Student: The target is the carrier domain of the nonribosomal peptide synthetase aclP from Aspergillus oryzae: TTMNPSSQLLVQQLAAVLEVDTAELDLNSGFVHNGGNSLSAVEFVSRSKSLGVSLSIASILSSTNLRALFTDLLSSE

The starting design is an antibody Fv: VH: QVQLQESGPGLVKPSETLSLTCTVSGFFSKYARYHWVRQAPGKGLEWLGVIDASGDPDYNTPFTSRLTISVDTSKNQFSLKLSSVTAADTAVYYCARSLFGAFRHWGQGTLVTVSS VL: EIVLTQSPDFQSVTPKEKVTITCRASQSIDVYLHWYQQKPDQSPKLLIKHASELVSGIPSRFSGSGSGTDFTLTINSLEAEDAATYYCQQYLDYPYTFGQGTKLEIK

Backbone model:
């Protein structure tokens, strides 16, 4: 159980970029499955960069499990 | 454990280039961002710029013409070059690592004096 | 560029008293703000993340609050070791910026 504020910030940014409520996200699925595309991936990567997290567009578009991606990212904290 | 260490000359002549290297011990994260921050004697903190493991930099606006930040992941290092220095560039220079904009890991800082 | 203005610049305080330091942003930065402590000849030390999250290992007498443009760092019962300069820092957007600092001294 992770109630990490950093996880919440990522989820909030993802929801904003995809123009959905956070409750509508399926974090056990990938970025594309949640309605993402190359334009929103560019936006999410750009937003994440200024918020202090480096991500690649390729890794976002190819992700199949957002929870696993964010968990891996947060292990760097 | 992540540790950062600045290295480079402590004295630079006016109009020359200030060059520093930060060596990162431990894991060089593909998610974290790596920064240079300076502090003139008795003054506050000034963010200079950032780079990531892919070599993608961002610079503070006043420095875009003079500052180059680069990375060498094979050596776990990132570097700063600041050209055309003046006495106003005298400061303690810190390298730092962030995630979510939080600078949790800092080098010890190195004083660089610009003097004839 | 997002400007952060701290208040006061300097404060001389008595041990055991409550200390409040403010940081005002020139535009809304939501909760994208961190607080640091810096003692002489040392690197800054992260105290508070995301406006209000106490960093592991930091004494519980430190707390942060605020959102939008107005933020507060509180030291609930000042100790002698808290004499230092305190900085707020925004991370909403590049360039990252710091407040000008608030120096606390012990009376």
């Amino acid at each position: 159980t992770t109630m990490n504020p950093s996880s919440q910030l990522l989820v909030q940014q993802l929801a904003a970029v995809l123009e959905v409520d956070t409750a509508e996200l399926d974090l056990n699925s990938g970025f594309v499955h949640n309605g993402g595309n190359s334009l929103s991936a560019v936006e999410f990567v750009s937003r994440s960069k200024s918020l202090g997290v480096s991500l690649s567009i390729a890794s976002i578009l190819s992700s199949t499990n957002l929870r696993a991606l964010f968990t891996d990212l947060l292990s760097s904290e | 454990q992540v540790q950062l260490q600045e290295s480079g000359p402590g004295l630079v002549k006016p109009s020359e280039t200030l060059s520093l290297t930060c060596t990162v011990s431990g894991f060089f994260s593909k998610y974290a961002r790596y920064h240079w921050v300076r502090q003139a004697p008795g003054k506050g903190l000034e963010w200079l710029g950032v780079i990531d493991a892919s070599g993608d930099p961002d610079y503070n606006t006043p420095f875009t013409s003079r500052l180059t930040i680069s990375v060498d992941t094979s050596k776990n290092q990132f570097s700063l070059k600041l050209s055309s220095v003046t006495a106003a560039d005298t400061a303690v220079y810190y390298c730092a690592r962030s995630l979510f904009g939080a600078f949790r890991h800092w080098g010890q800082g190195t004083l660089v004096t610009v003097s004839s | 560029e997002i400007v952060l203005t701290q208040s006061p610049d300097f404060q001389s305080v008595t041990p055991k008293e409550k200390v409040t330091i403010t940081c005002r942003a020139s535009q809304s930065i939501d909760v994208y703000l961190h607080w640091y402590q810096q003692k002489p000849d040392q690197s800054p030390k992260l105290l508070i993340k995301h406006a209000s999250e106490l960093v592991s290992g930091i004494p519980s007498r430190f707390s942060g609050s605020g959102s939008g443009t107005d933020f507060t760092l509180t030291i609930n019962s000042l100790e002698a070791e808290d004499a230092a300069t305190y900085y707020c820092q925004q991370y909403l957007d590049y360039p990252y910026t710091f407040g000008q600092g608030t120096k606390l001294e012990i009376k």

How does it sit on the target?

Tutor: All structures and binding effects here are model predictions, so experiments might show otherwise. Numbering runs sequentially along each chain, heavy (HC) and light (LC).

The HC loops gather around target loop G52 to L55 and the neighbouring helices. HC Y31 and F100 form backbone hydrogen bonds with target S54 and G52, respectively, and rest their rings against nonpolar side chains. LC tyrosines line target K49 to G52. Salt bridges join HC D56 to target K49, and LC K49 to target E77.

Student: HC D52, in CDR-H2, lies against target S54 and hydrogen-bonds to it. How does binding shift, if at all, with D52I?

Tutor: Predicted binding shifts sharply downward, and no reliable pose emerges. Isoleucine cannot make that side-chain hydrogen bond, which may explain the loss.

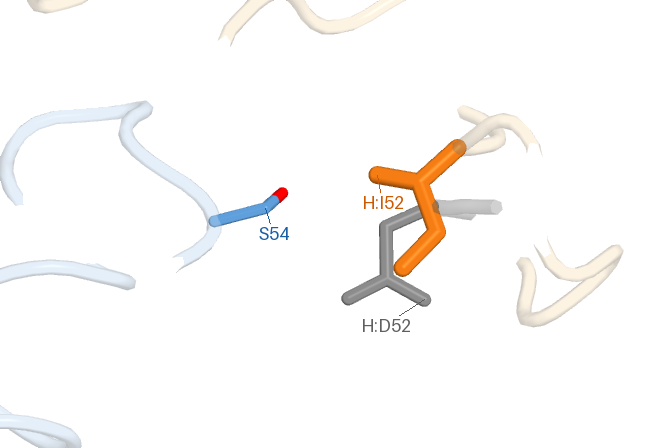
HC D52I beside target S54, with the old side chain gray, the new one orange and target residues blue. Each close-up shows one of several predicted models, with close polar atoms joined by dashes; the text follows the consensus of the predictions, so the two can differ.

Student: HC A32, in CDR-H1, only grazes target S54. Does A32V weaken binding?

Tutor: No, it is predicted to strengthen it, and this variant becomes the parent. Valine brushes target S54 and S76, while HC L99 loses contact with target S76 and HC G101 loses a backbone hydrogen bond to target L51. These contacts do not explain the gain.

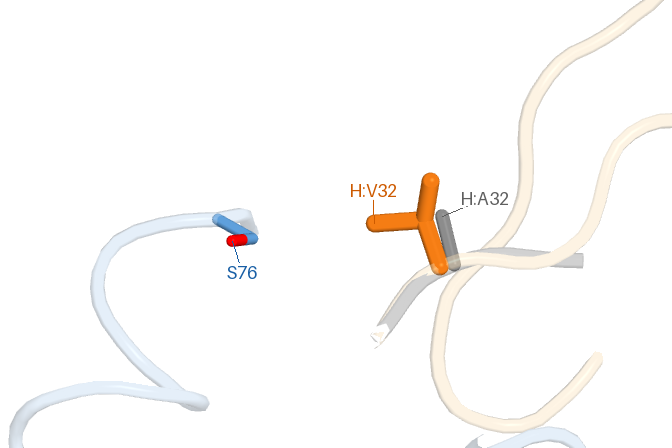
HC A32V with target S76.

Student: HC Y31 contacts target S54, L55, D72 and L73. HC F100 nestles among target S6, L10, V53 and L74, and HC G101 skims target L51 and G52. Does Y31L/F100M/G101N make a weaker binder?

Tutor: Yes, far weaker in the prediction, with no dependable placement. Losing two rings probably removes important packing, though no single mutation can be blamed.

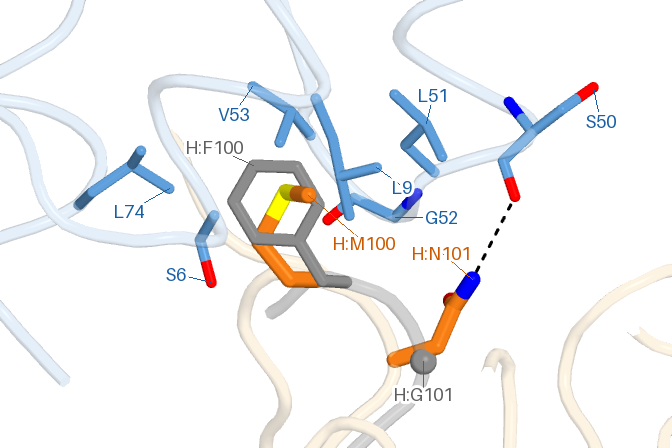
HC F100M/G101N with target S6, L9, S50 to V53 and L74.

Student: HC K30 makes only a glancing contact with target S54. Which binds more tightly, K30S or the parent?

Tutor: The K30S variant is predicted to, so it becomes the parent. Serine's contact with target S54 is just as faint. The benefit may come from shedding a long, positively charged side chain at the rim.

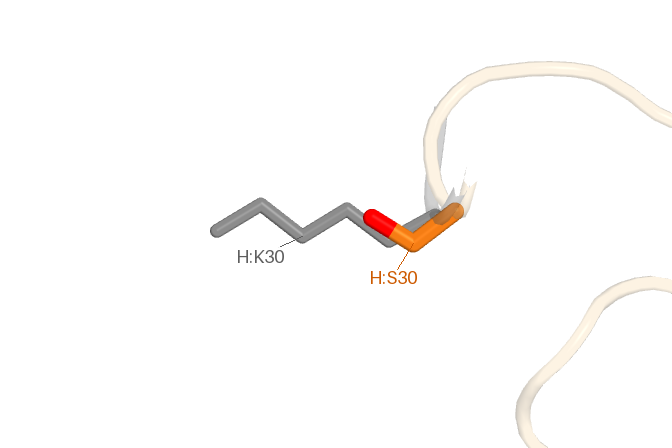
HC K30S, with no target residue near enough to draw.

Student: LC Y32, in CDR-L1, leans on target L9 and L51 and hydrogen-bonds to Q13. Is binding enhanced by Y32E?

Tutor: No, predicted binding is essentially unaltered, and the parent stays. Glutamate hardly reaches target L51, but HC F100 now packs against that leucine, perhaps offsetting the lost ring.

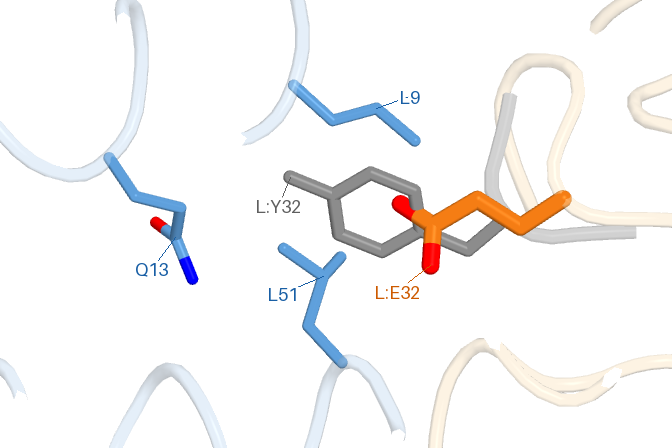
LC Y32E with target L9, Q13 and L51.

Student: HC S30 just brushes target S54. Would you estimate that S30R improves, impairs or maintains binding?

Tutor: It likely impairs it, so serine stays. Arginine makes only faint contact with target S54 and D72, without a salt bridge. Both lysine and arginine trail serine, suggesting that long, positive side chains suit this spot poorly.

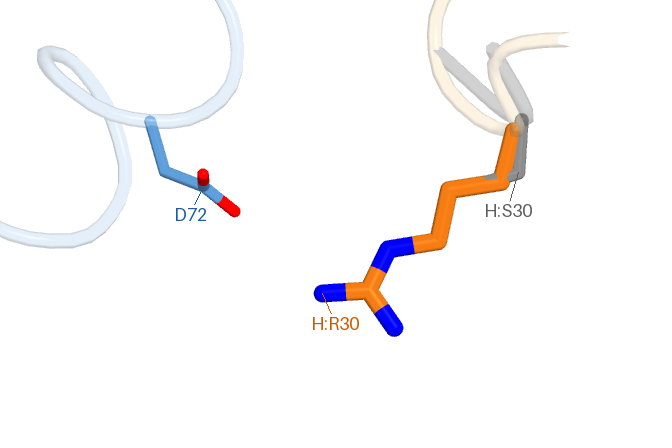
HC S30R with target D72.

Student: HC D56 forms a salt bridge with target K49, and HC L99 rests on target E77. LC Y94 lies against target K49 and S50, hydrogen-bonding to the K49 backbone. How does binding shift with HC D56P/L99I plus LC Y94A?

Tutor: It shifts far downward in the model. Neither proline nor alanine holds a steady contact, while isoleucine touches target L73 and E77. New contacts appear, including a salt bridge from HC D52 to target K49, but HC R33 and LC Y96 lose hydrogen bonds to target S54 and S50, respectively. Disruption around target K49 and S50 is a plausible cause, though the mutations are not separated.

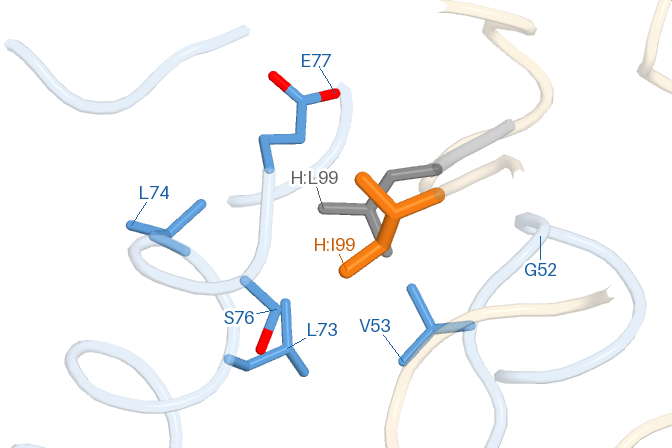
HC L99I with target G52, V53, L73, L74, S76 and E77.

Student: In the parent, HC Y31 covers target L55, L69, D72 and L73, and hydrogen-bonds to D72 and the S54 backbone. Does Y31V weaken binding?

Tutor: Yes, predicted binding falls steeply, and the pose becomes uncertain. Valine is probably too short to span those leucines, and it has no hydroxyl to offer target D72.

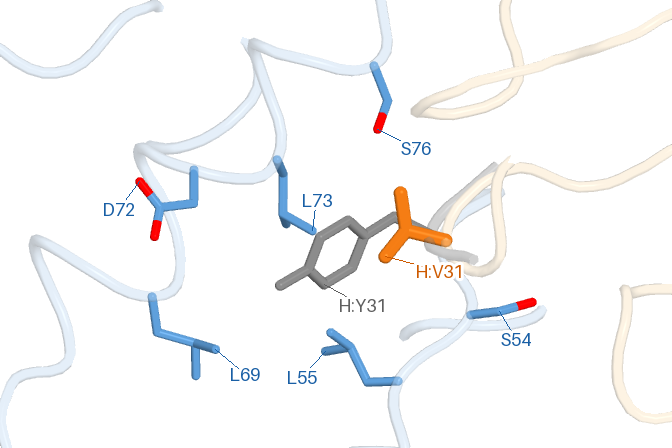
HC Y31V with target S54, L55, L69, D72, L73 and S76.

Student: HC D56 and LC Y94 hold target K49, and HC L99 meets target E77. Does HC D56Y/L99R plus LC Y94E make a weaker binder?

Tutor: Yes, a much weaker one is predicted, with no trustworthy pose. Arginine might seem suited to target E77, and glutamate to target K49, but nothing shows those pairs forming. Losing the existing salt bridge and tyrosine packing may matter more, although each mutation's share is unknown.

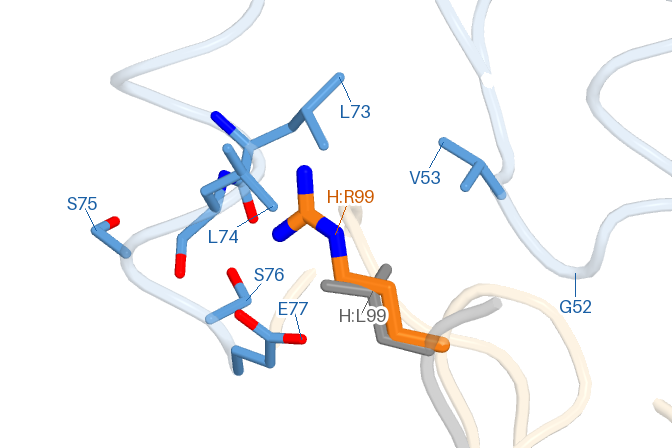
HC L99R laid onto the parent's pose, with target G52, V53 and L73 to E77.

Student: LC E53, in CDR-L2, sits against target P5. Which binds more tightly, E53Y or the parent?

Tutor: Neither; they look equivalent in the model, and the parent is kept. Tyrosine also rests on target P5. Aromatic rings often pack well against proline, but this one brings no evident advantage.

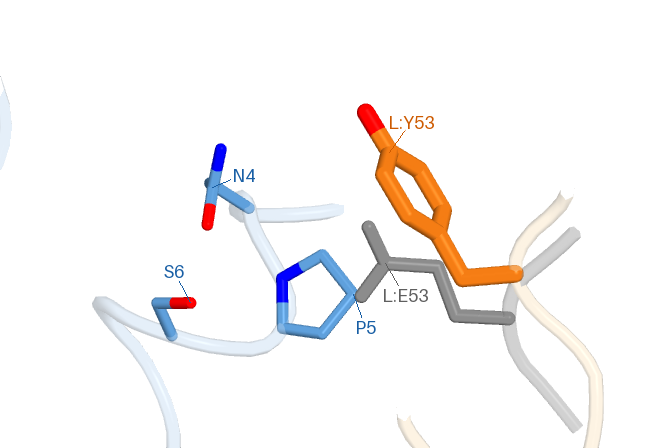
LC E53Y with target N4, P5 and S6.

Student: In this parent, HC D58 forms a salt bridge with target K49, and LC K49, in the framework, forms one with target E77. Is binding enhanced by HC D58W plus LC K49M?

Tutor: No, computed binding is about the same, so neither is kept. Tryptophan finds no lasting contact, methionine grazes target S6 and E77, and HC D52 lets go of target S54. These two salt bridges seem dispensable in this combination. It also suggests that the harm from HC D52I goes beyond a lost hydrogen bond, perhaps to crowding by the branched side chain.

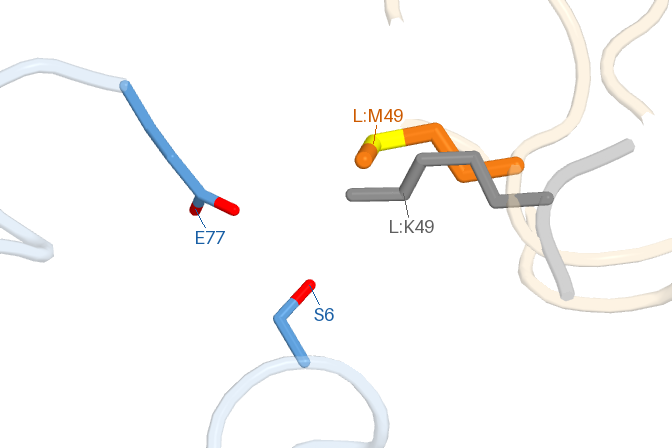
LC K49M with target S6 and E77.

Student: LC Y91, in CDR-L3, presses against target L51. Would Y91F improve, impair or maintain binding?

Tutor: It likely maintains it, and the parent stays. Phenylalanine contacts target L9 as well as L51. The ring seems sufficient for this nonpolar patch, with the hydroxyl adding little.

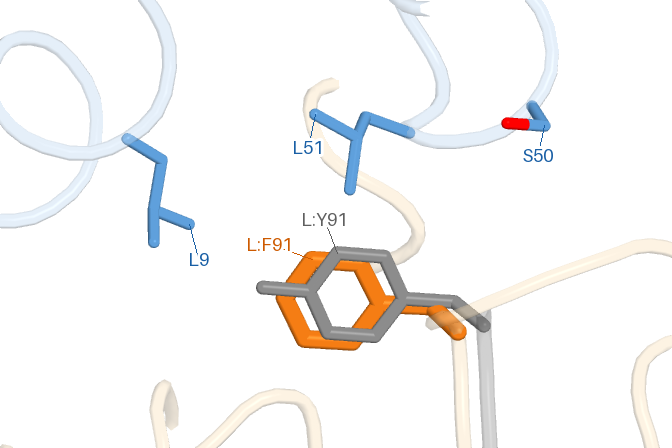
LC Y91F with target L9, S50 and L51.

Student: HC S30 skims target S54, while HC Y31 spans target L55, L69, D72 and L73. How does binding shift with S30T/Y31S?

Tutor: It is predicted to drop a long way. Threonine still only skims target S54. HC S31 keeps the backbone bond to target S54 and hydrogen-bonds to S76, but the ring's packing and the bond to D72 vanish. HC F100 also loses target L73. Given the Y31V result, the missing tyrosine is the likelier cause.

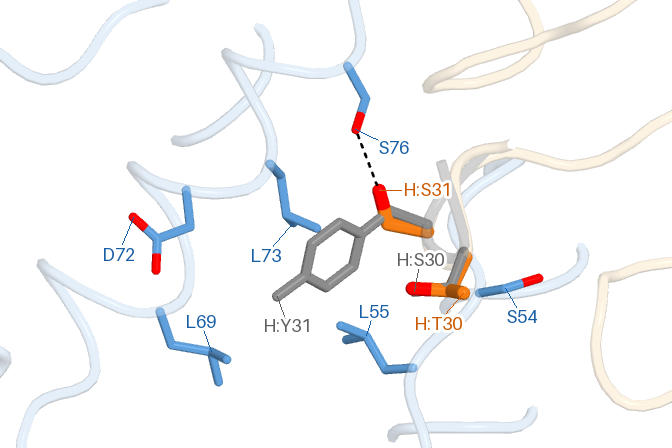
HC S30T/Y31S with target S54, L55, L69, D72, L73 and S76.

Student: HC S29 hydrogen-bonds to target S76, while HC S30 and S98 lightly touch target S54 and G52, respectively. Does S29T/S30D/S98F weaken binding?

Tutor: Yes, greatly, according to the model, which cannot place the antibody with confidence. A bulky phenylalanine may not fit beside target G52, but the other two mutations could contribute.

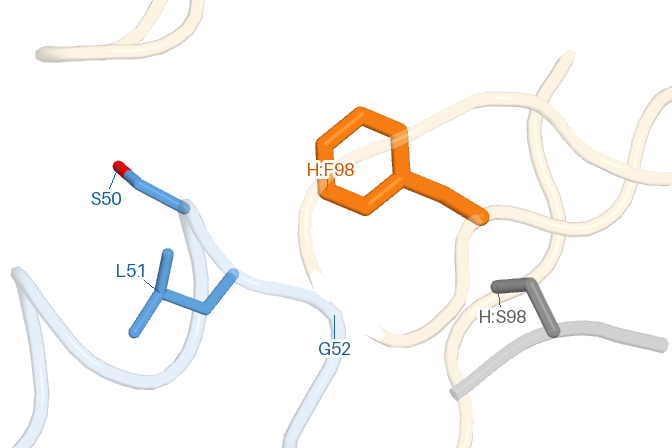
HC S98F with target S50, L51 and G52.

Student: HC S29 has that bond to target S76, and HC P57 has no stable target contact. Does S29D/P57T make a weaker binder?

Tutor: No, a stronger one is predicted, and it becomes the parent. Aspartate keeps the bond to target S76, threonine stays off the target, and HC D56 now also packs against target K49. A charged hydrogen-bond acceptor or a more flexible CDR-H2 might help; neither is tested alone.

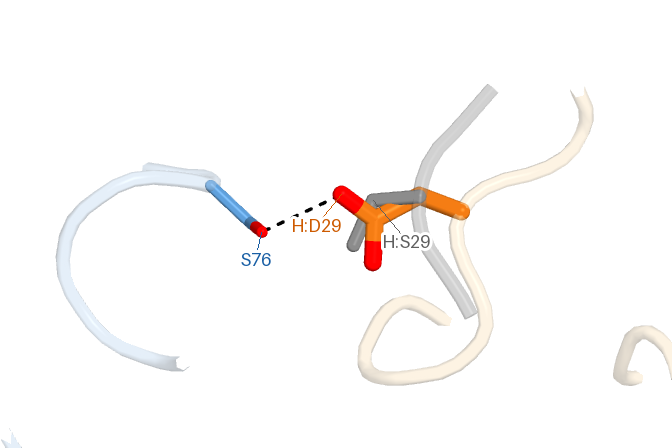
HC S29D with target S76.

Student: HC R104 grazes target E77, LC V31 has no persistent contact, and LC Y32 leans on target L9 and L51. Which binds more tightly, HC R104D plus LC V31I/Y32L, or the parent?

Tutor: The variant does in the prediction, so all three mutations carry forward. HC D104 and LC I31 make no steady target contact, LC L32 touches only target L9, and LC E53 loses target P5. The contacts leave this gain unexplained.

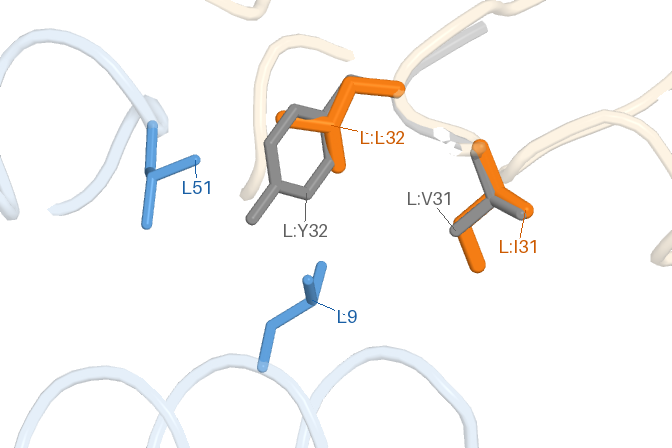
LC V31I/Y32L with target L9 and L51.

Student: HC F100, in CDR-H3, sits among target S6, L10, V53, L73 and L74, with a backbone bond to G52. Is binding enhanced by F100A?

Tutor: No, predicted binding is greatly diminished, and no convincing pose remains. Alanine's methyl group probably leaves this largely nonpolar pocket empty.

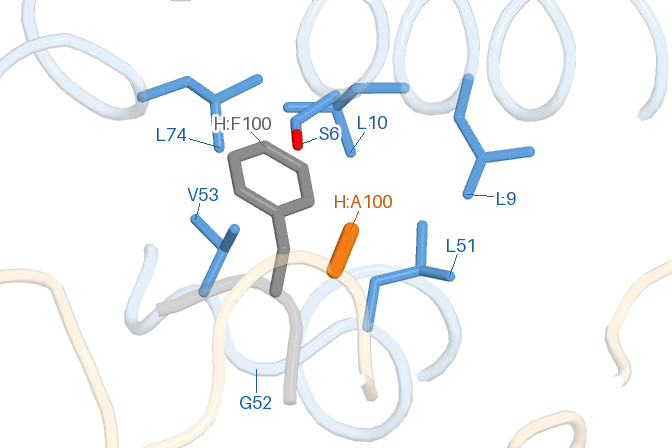
HC F100A with target S6, L9, L10, L51, G52, V53 and L74.

Student: Which design comes out best overall?

Tutor: The one carrying HC S29D/K30S/A32V/P57T/R104D and LC V31I/Y32L. It is predicted to bind far better than the start, with a confidently modelled interface. Its sequence is: VH: QVQLQESGPGLVKPSETLSLTCTVSGFFDSYVRYHWVRQAPGKGLEWLGVIDASGDTDYNTPFTSRLTISVDTSKNQFSLKLSSVTAADTAVYYCARSLFGAFDHWGQGTLVTVSS VL: EIVLTQSPDFQSVTPKEKVTITCRASQSIDILLHWYQQKPDQSPKLLIKHASELVSGIPSRFSGSGSGTDFTLTINSLEAEDAATYYCQQYLDYPYTFGQGTKLEIK

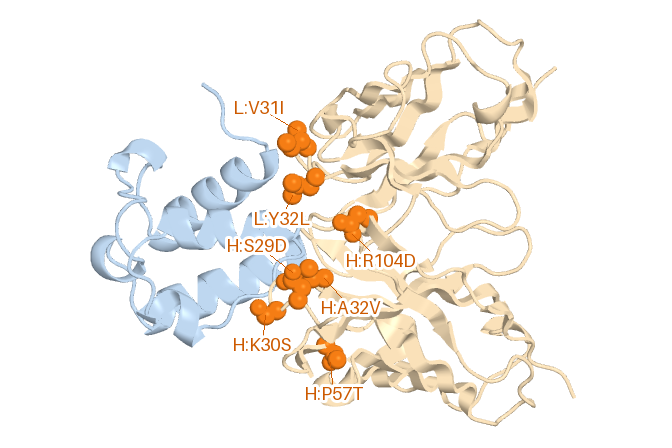
The final complex, with the target pale blue, the binder pale orange and side chains that differ from the start as orange spheres.

Student: What does this target want from a binder?

Tutor: The predictions favor two aromatic anchors: tyrosine at HC 31, across target L55, D72 and L73, and phenylalanine at HC 100, among target L10, V53, L73 and L74. Both also bond to the target loop's backbone. Beside target S54, they favor aspartate over isoleucine at HC 52. They support keeping the acidic HC D56 and aromatic LC Y94 at target K49, along with the nonpolar HC L99, though these three are only changed together.

At the rim, they favor a small serine at HC 30 and valine at HC 32, while the other retained mutations are supported only as groups. LC 32, 53 and 91 tolerate the replacements tried. The predictions argue against shrinking either anchor, against long positive side chains at HC 30 and, less certainly, against bulk at HC 98.